Reading an antibody interface with a DUF6431 domain-containing protein

The target is a DUF6431 domain-containing protein from Eubacteriales, possibly a single domain of it: MIVSNKYTKIERNGMYYIIPSSAPECPHCGGAMTVRDSKRRKLILSDGTVQMFVLRRYKCKICGRIHLHLPDIMLPHKHYAREAIIETVRGERNCSAEQSTIYRWNREKMQLECQVLQMEKEAEKESRTEGEPGCRCAGN

The starting binder is an antibody Fv: VH: QITLKESGPTLVKPTQTLTLTCTFSGFSLNTAGVSDSWIRQPPGKALEWLALISSKDKKYNNPSLKSRLTVTKDTSKNQVVLTMTNMDPVDTATYYCARDDFETNETYWGQGTLVTVSS VL: DIQMTQSPSSLSTSVGDRVTITCRASQGDDDNLAWYQQKPGKAPKLLIYEASNLQSGVASRFSGSGSGTDFTFTISSLQPEDVATYFCQQLLGGVWTFGQGTKLEIK

Here is the predicted structure of the unmutated complex.
Amino acid sequence: MIVSNKYTKIERNGMYYIIPSSAPECPHCGGAMTVRDSKRRKLILSDGTVQMFVLRRYKCKICGRIHLHLPDIMLPHKHYAREAIIETVRGERNCSAEQSTIYRWNREKMQLECQVLQMEKEAEKESRTEGEPGCRCAGN
Amino acid sequence: QITLKESGPTLVKPTQTLTLTCTFSGFSLNTAGVSDSWIRQPPGKALEWLALISSKDKKYNNPSLKSRLTVTKDTSKNQVVLTMTNMDPVDTATYYCARDDFETNETYWGQGTLVTVSS
Amino acid sequence: DIQMTQSPSSLSTSVGDRVTITCRASQGDDDNLAWYQQKPGKAPKLLIYEASNLQSGVASRFSGSGSGTDFTFTISSLQPEDVATYFCQQLLGGVWTFGQGTKLEIK
Repeated sequence: MIVSNKYTKIERNGMYYIIPSSAPECPHCGGAMTVRDSKRRKLILSDGTVQMFVLRRYKCKICGRIHLHLPDIMLPHKHYAREAIIETVRGERNCSAEQSTIYRWNREKMQLECQVLQMEKEAEKESRTEGEPGCRCAGN
Repeated sequence: QITLKESGPTLVKPTQTLTLTCTFSGFSLNTAGVSDSWIRQPPGKALEWLALISSKDKKYNNPSLKSRLTVTKDTSKNQVVLTMTNMDPVDTATYYCARDDFETNETYWGQGTLVTVSS
Repeated sequence: DIQMTQSPSSLSTSVGDRVTITCRASQGDDDNLAWYQQKPGKAPKLLIYEASNLQSGVASRFSGSGSGTDFTFTISSLQPEDVATYFCQQLLGGVWTFGQGTKLEIK
């Protein structure tokens, strides 16, 4: 899975197409990749609004692994927007999600916040070694 | 402009470990989208792929030889190194290093080095 | 393991003739299949990449086709300089597999 903030979002026929700014490299082996297909994925906002996205899957020419290109507004394996989830577990926003879902997010709070920091680091072009708060996810 | 050159011993005794070095000129080992491979060819026989290392140091070995092979990079010397354990006379071959650049679709091969395994 | 079955193992034909060599992979899709030419004492030279794409600087009489597990390499009009051994090669999951080669000779 490749998380990125470097993409163009195009709305067409009620769906959002995510077009990367440049061809991504394989996060596993560094190989060149080609578009394999696309995958539809819903995004649920905190107010319950559903948006439909069309995301690219890439295949590495060297290792053959398939990677989903994920815009930075999404979390892996979650249908709710990143901001909706994170603001909810921080107590900053009420969310329309079911209470059982919010309960699971709260149990996972430290993991979710660590995941967002890792995603933000990976989405940046160049690592900054100074002035950057370090995420230390114990038991990585 | 880009060149690859294999170096190492030309004669090895059975059971010894072979170490071959591929030296790259005209480019960086950290180039994205590339793979660096070792291939051998016994005299008069087919090509046999041995191992591959990617730009992110992911390593792939020929399954029939996997426990005998180690491939590594030395970026400070611009070198890729193959280590092959427990050499046998059937391992006598010309050994090549090669680079495939999957972004430009260029390939580069060394001239090859003959390694003879005998007592 | 992936096996590559290349046919024929040798071929003797005349200048100007059409040459066809086939390669069958035991598994895979229409990814990263290449065709190489090798002359005695020389390293292999890439002719065709990704099944059908002609490498830069390679003569247009060479071509490749196929997908999935069945692939064909063609020389439209054989020239004297084409005497060589030809190999197919697949890259699947980081593993290279070569065919056994086809020796091409001129009568």

Binder residues carry H: for the heavy chain or L: for the light chain, and target residues have no prefix. Numbering is sequential along each chain. All structures and binding effects here are computed predictions, and none is a laboratory measurement.

The site consists mostly of loops, from Ala23 to Ala32 and from Lys61 to Cys63. In the starting design, H:Gly33, H:Ser54 and H:Lys56 hydrogen-bond to the backbone of the first loop, H:Lys56 also pairs with Glu25, and H:Lys58 rests against His28 and Cys29. At the second loop, H:Phe102 covers Lys61 and Ile62, while L:Asn32 and L:Gly94 bond to the backbone. L:Asp29 and L:Glu50 form salt bridges with Lys59 and Lys61, respectively. Each variant is made from the best design so far, called the baseline, and compared with it.

The H:Y60F variant's predicted affinity stays about level with the baseline. H:Tyr60, in CDR-H2, only grazes His28, Cys29 and Cys63, and phenylalanine settles against Cys63. The hydroxyl appears to contribute little, and the tyrosine is kept.

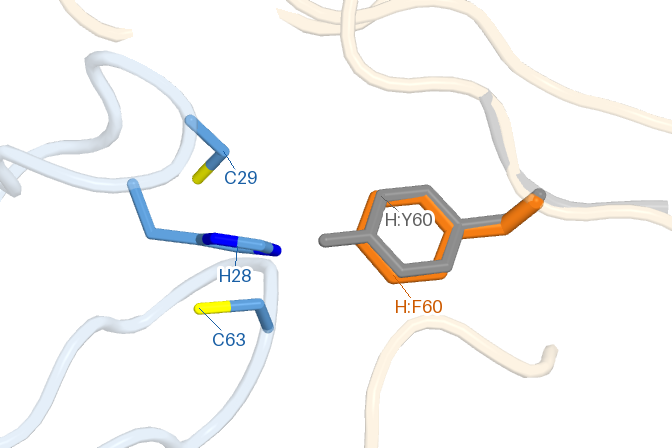
H:Y60F beside His28, Cys29 and Cys63, with the old side chain in gray, the new one in orange and target residues in blue. Each close-up shows one of several predicted models, with close polar atoms joined by dashes; the discussion ignores those that don't recur across predictions.

If H:F102V and L:N32Y were made together, binding would be expected to suffer. The model cannot place this variant reliably, so its contacts are unknown. Both original residues engage Lys61, the phenylalanine by packing and the asparagine through a hydrogen bond to its backbone. Either mutation could be responsible, and neither is retained.

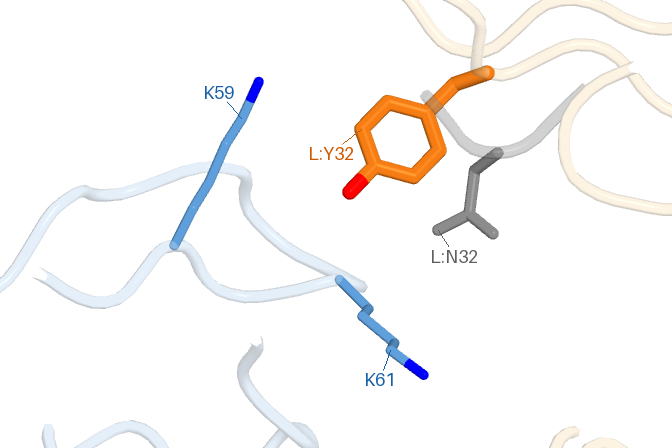
L:N32Y near Lys59 and Lys61, with the variant laid onto the earlier design's pose.

With H:K58I and H:E103F, predicted binding goes up. H:Ile58 lies against His28 and Cys29 as the lysine did, but without a charge. In CDR-H3, H:Glu103 hardly reaches Ala32, whereas phenylalanine packs against both Ala32 and Glu25. H:Ser55 also gains a hydrogen bond to the Cys29 backbone. Replacing an acid near Glu25 with a nonpolar ring plausibly helps, although the two mutations cannot be credited separately. Both enter the baseline.

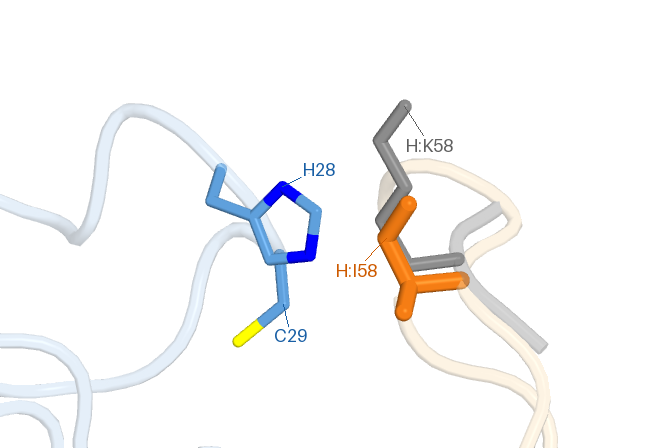
H:K58I beside His28 and Cys29.

Assuming the binder acquires H:S54M and H:F103W, the complex is predicted to be less stable. Tryptophan extends the ring's contacts to Ala23 and Pro24, and methionine touches Ile62 as well as Cys29. However, the serine's hydrogen bond to the Cys29 backbone disappears, along with those from H:Ser55 and H:Lys56. Extra packing apparently does not repay the loss of this polar network, and the baseline stands.

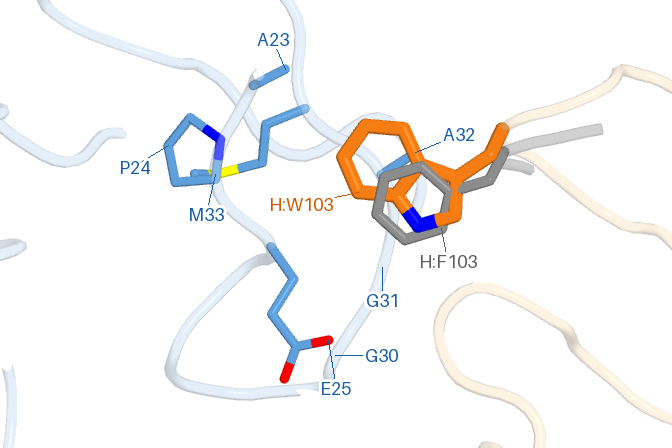
H:F103W with Ala23, Pro24, Glu25 and Ala32 among the surrounding target residues.

Modelling H:G33R suggests poorer binding to the target. H:Gly33, in CDR-H1, bonds backbone to backbone with Gly30. Arginine instead bonds to the Ala23 backbone and lies against Ala32, which H:Phe103 no longer covers, while H:Ser55 switches its bond from Cys29 to Gly30. Glycine probably allows a close approach that a long side chain disturbs, and it stays.

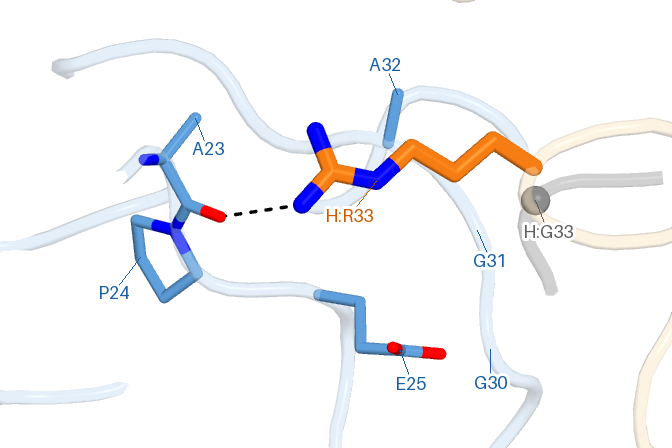
H:G33R near Ala23, Gly30 and Ala32.

The predicted affinity of the variant with H:A32L and H:K56L sinks below the baseline. H:Leu32 packs against Glu25, which alanine only brushes. H:Leu56 keeps the backbone bond to Cys29 and the packing with Cys29 and Gly30, but lacks the lysine's contact with Pro27. Removing a positive charge near Glu25 may also cost something, though neither mutation is tested alone. Both are dropped.

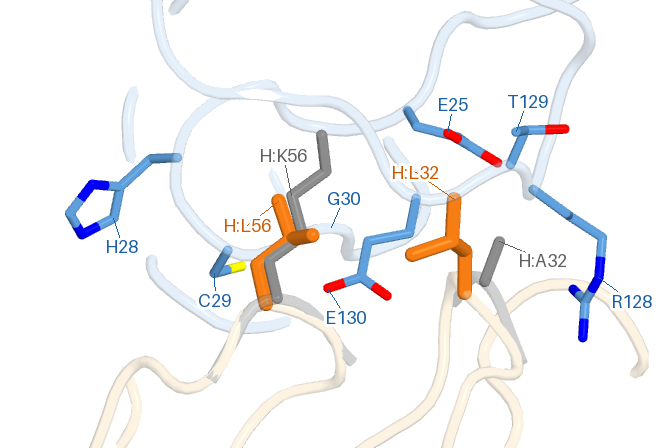
H:K56L and H:A32L near Glu25, His28, Cys29 and Gly30.

If H:Y60F were combined with L:L91Y, predicted binding would be severely compromised. In the baseline, H:Tyr60 rests on Cys63, and L:Leu91 of CDR-L3 sits at the edge of Lys61 and Ile62. No dependable arrangement emerges for the variant, which is set aside. Since H:Y60F alone is about neutral in the starting design, suspicion falls on L:Tyr91, whose ring may not fit beside this loop.

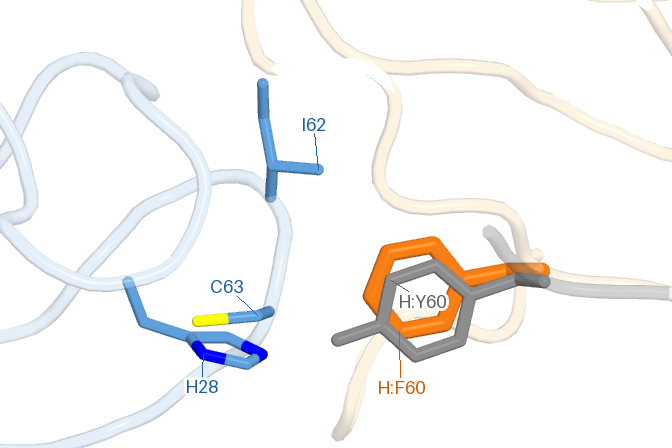
H:Y60F with His28, Ile62 and Cys63.

What happens to predicted binding with H:K56W and H:F102W is that it falls steeply. The original residues lie against different loops, H:Lys56 at Pro27, Cys29 and Gly30, and H:Phe102 at Lys61 and Ile62. Bulky indole rings could crowd either place, but there is no trustworthy complex in which to check this. The baseline is unchanged.

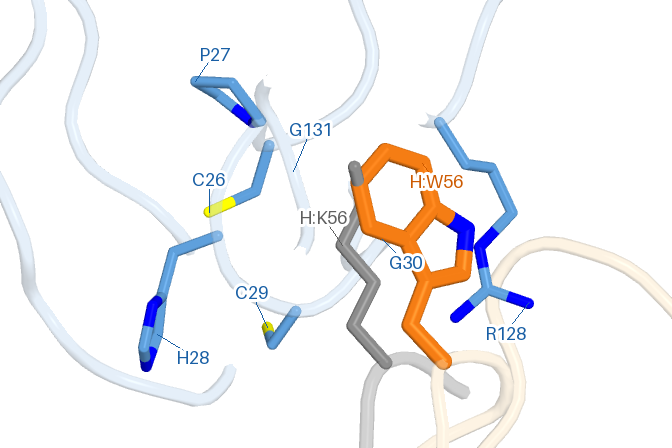
H:K56W beside the target stretch from Cys26 to Gly30.

Should the binder acquire H:N105W and L:G93F, the complex is expected to be less stable. Tryptophan turns a glancing contact with Lys61 into packing, while L:Phe93, like the glycine, only skims Ile62 and Cys63, now brushing Gly64 too. Elsewhere, H:Ser55 loses its bond to Cys29. These contacts do not clearly explain the decline, and neither mutation is kept.

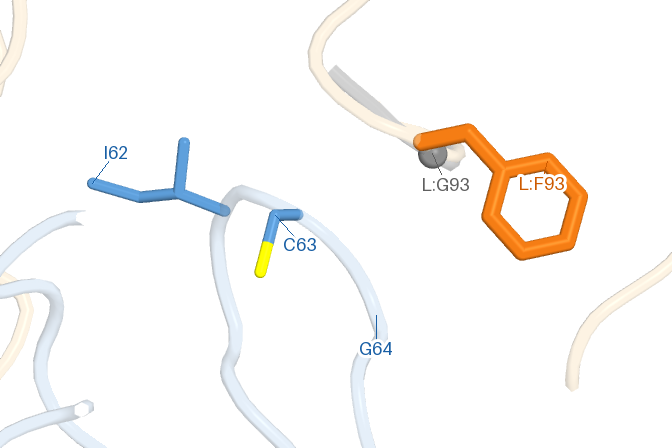
L:G93F near Ile62, Cys63 and Gly64.

Modelling L:D31N with L:W96L suggests better binding to the target. Neither position makes a persistent target contact before or after, so contacts offer no explanation. Removing a charge from CDR-L1 or bulk from CDR-L3 might act indirectly, by changing how the binder's loops settle. Both mutations are carried forward.

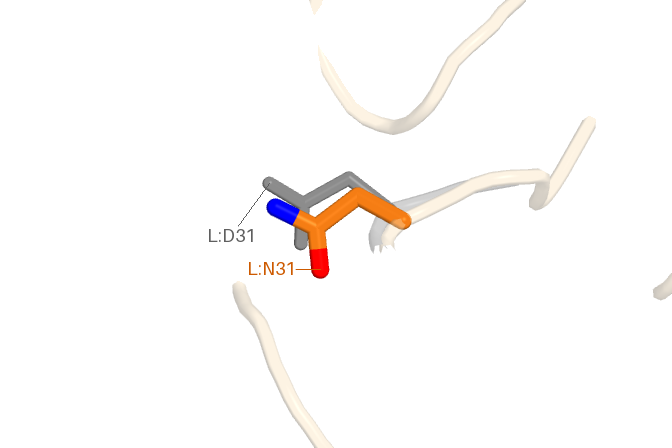
L:D31N, with no target residue close enough to be drawn.

For the variant with L:D29E and L:L91R, computed affinity drops below the new baseline. L:Asp29 is only marginally in touch with Lys59 in this baseline, and the longer glutamate forms a salt bridge with Arg36. L:Arg91 packs against Ile62 more closely than leucine does, and H:Ser35 also meets Ile62. A positive charge near Lys61 might offset these gains, but the contacts alone do not account for the result. The pair is rejected.

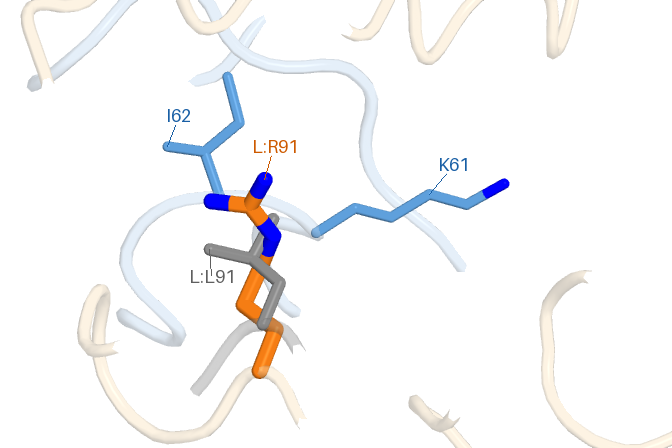
L:L91R beside Lys61 and Ile62.

If H:S54V were made alone, binding would be expected to weaken greatly. Serine both nestles against Cys29 and hydrogen-bonds to its backbone, whereas the valine variant cannot be positioned with confidence. Valine has no hydroxyl and branches close to the main chain, so it probably removes the bond and crowds the loop at once. Serine stays.

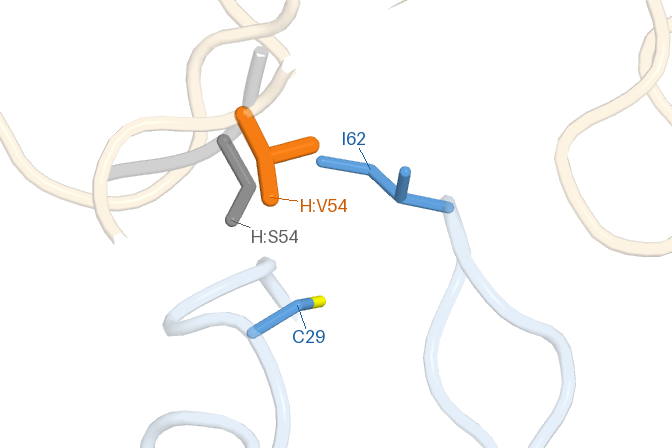
H:S54V near Cys29 and Ile62.

With H:S54I, predicted binding goes down sharply, again without a reliable bound structure, and the baseline holds. Isoleucine shares valine's branching and cannot replace the serine's bond to Cys29. The milder decline of the earlier methionine variant may reflect a more flexible side chain, although its second mutation clouds the comparison.

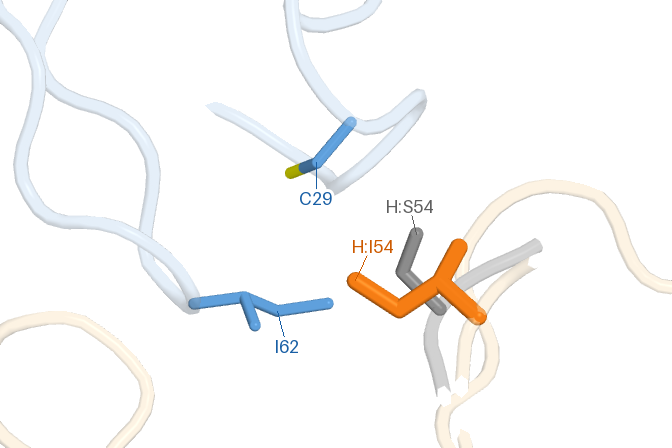
H:S54I near Cys29 and Ile62.

Assuming the binder acquires H:F102G, the modelled complex becomes more stable. The ring's packing against Lys61 and Ile62 gives way to a hydrogen bond from the glycine backbone to Lys61. H:Ser35 and L:Leu91 now close against Ile62, and H:Phe103 reaches Ala23. A reasonable inference is that the ring, despite making contacts of its own, holds its neighbours away from the target. This variant becomes the baseline.

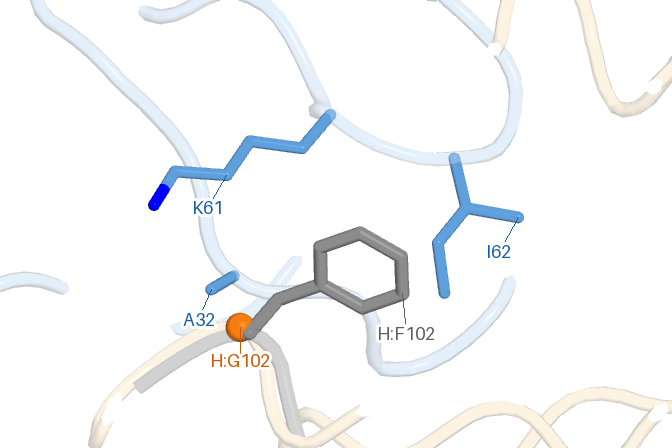
H:F102G with Ala32, Lys61 and Ile62.

Modelling H:S54W with L:D30Q points to poorer binding. The binder adopts a different pose, in which H:Trp54 leaves Cys29, bonds to the Asn13 backbone and lies against Asn13, Met15, Tyr17 and Val54. L:Asp30 has salt bridges with Arg36 and Lys59, both on target strands, while glutamine finds no lasting partner. Either loss could undermine the original pose, and neither mutation is adopted.

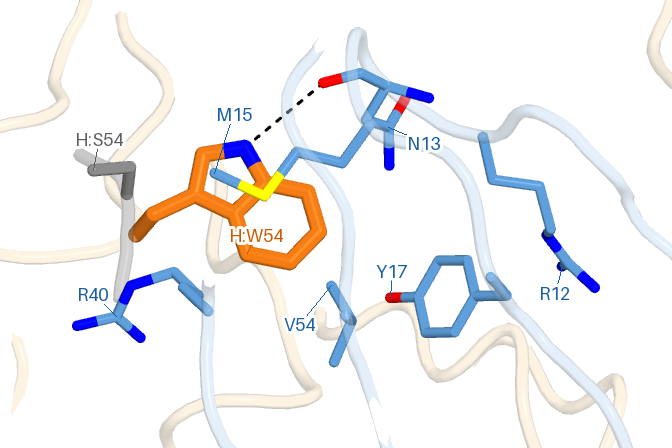
H:S54W near Asn13, Met15, Tyr17 and Val54, with the old binder laid onto the new pose.

The H:G102Y variant's predicted affinity falls below the baseline. Tyrosine preserves the backbone bond to Lys61 and restores ring packing with Lys61 and Ile62. Yet H:Ser35 loses Ile62, and H:Lys56 loses both its salt bridge with Glu25 and a bond to the Pro27 backbone. This supports the idea that bulk here disturbs the fit elsewhere, and glycine is retained.

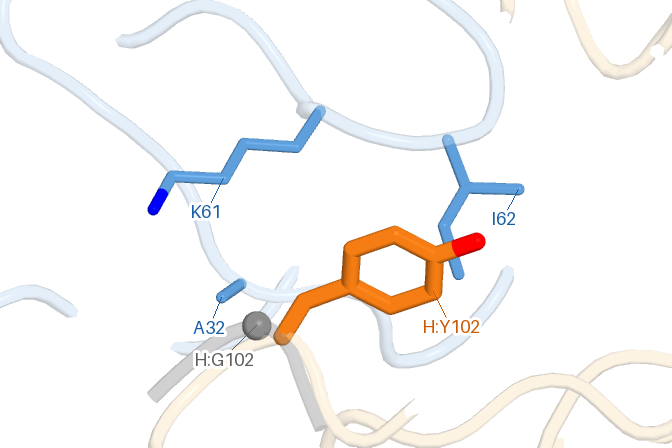
H:G102Y with Ala32, Lys61 and Ile62.

The best design overall carries H:K58I, H:F102G, H:E103F, L:D31N and L:W96L. It is predicted to bind far better than the start, with moderate confidence in the modelled interface.

Its sequence is: VH: QITLKESGPTLVKPTQTLTLTCTFSGFSLNTAGVSDSWIRQPPGKALEWLALISSKDIKYNNPSLKSRLTVTKDTSKNQVVLTMTNMDPVDTATYYCARDDGFTNETYWGQGTLVTVSS VL: DIQMTQSPSSLSTSVGDRVTITCRASQGDDNNLAWYQQKPGKAPKLLIYEASNLQSGVASRFSGSGSGTDFTFTISSLQPEDVATYFCQQLLGGVLTFGQGTKLEIK

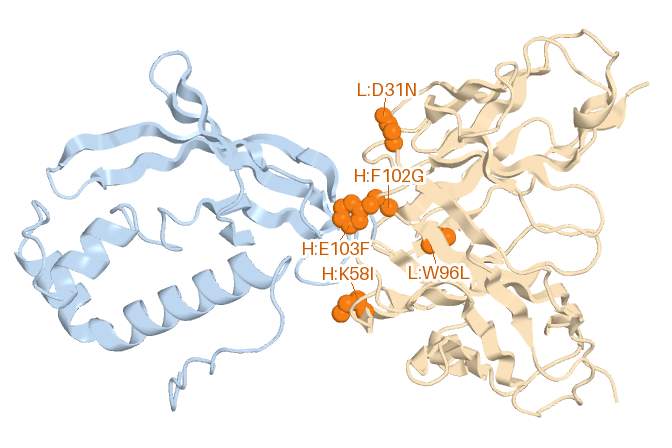
The whole final complex, with the target in pale blue, the binder in pale orange and side chains that differ from the start as orange spheres.

Against this target, the predictions favor a close approach to exposed loop backbone. Around Cys29 and Gly30, that means glycine at H:33, a small hydrogen-bonding serine at H:54, and a lysine at H:56 that can also reach Glu25. Nonpolar H:Ile58 and H:Phe103, favored as a pair, pack on either side. At Lys61 and Ile62, they favor glycine at H:102, with H:Ser35 and L:Leu91 supplying the packing and L:Asn32 and L:Gly94 bonding to backbone. Acidic side chains at L:29, L:30 and L:50 complement the basic patch of Arg36, Lys59 and Lys61, while L:Asn31 and L:Leu96 are jointly favored without steady target contact.

The predictions argue against larger nonpolar residues at H:54, arginine at H:33 and aromatic rings at H:102. Less certainly, because the evidence comes from paired mutations, they also discourage replacing H:Lys56 or enlarging L:Leu91. A new contact is best judged together with what it costs the rest of the interface.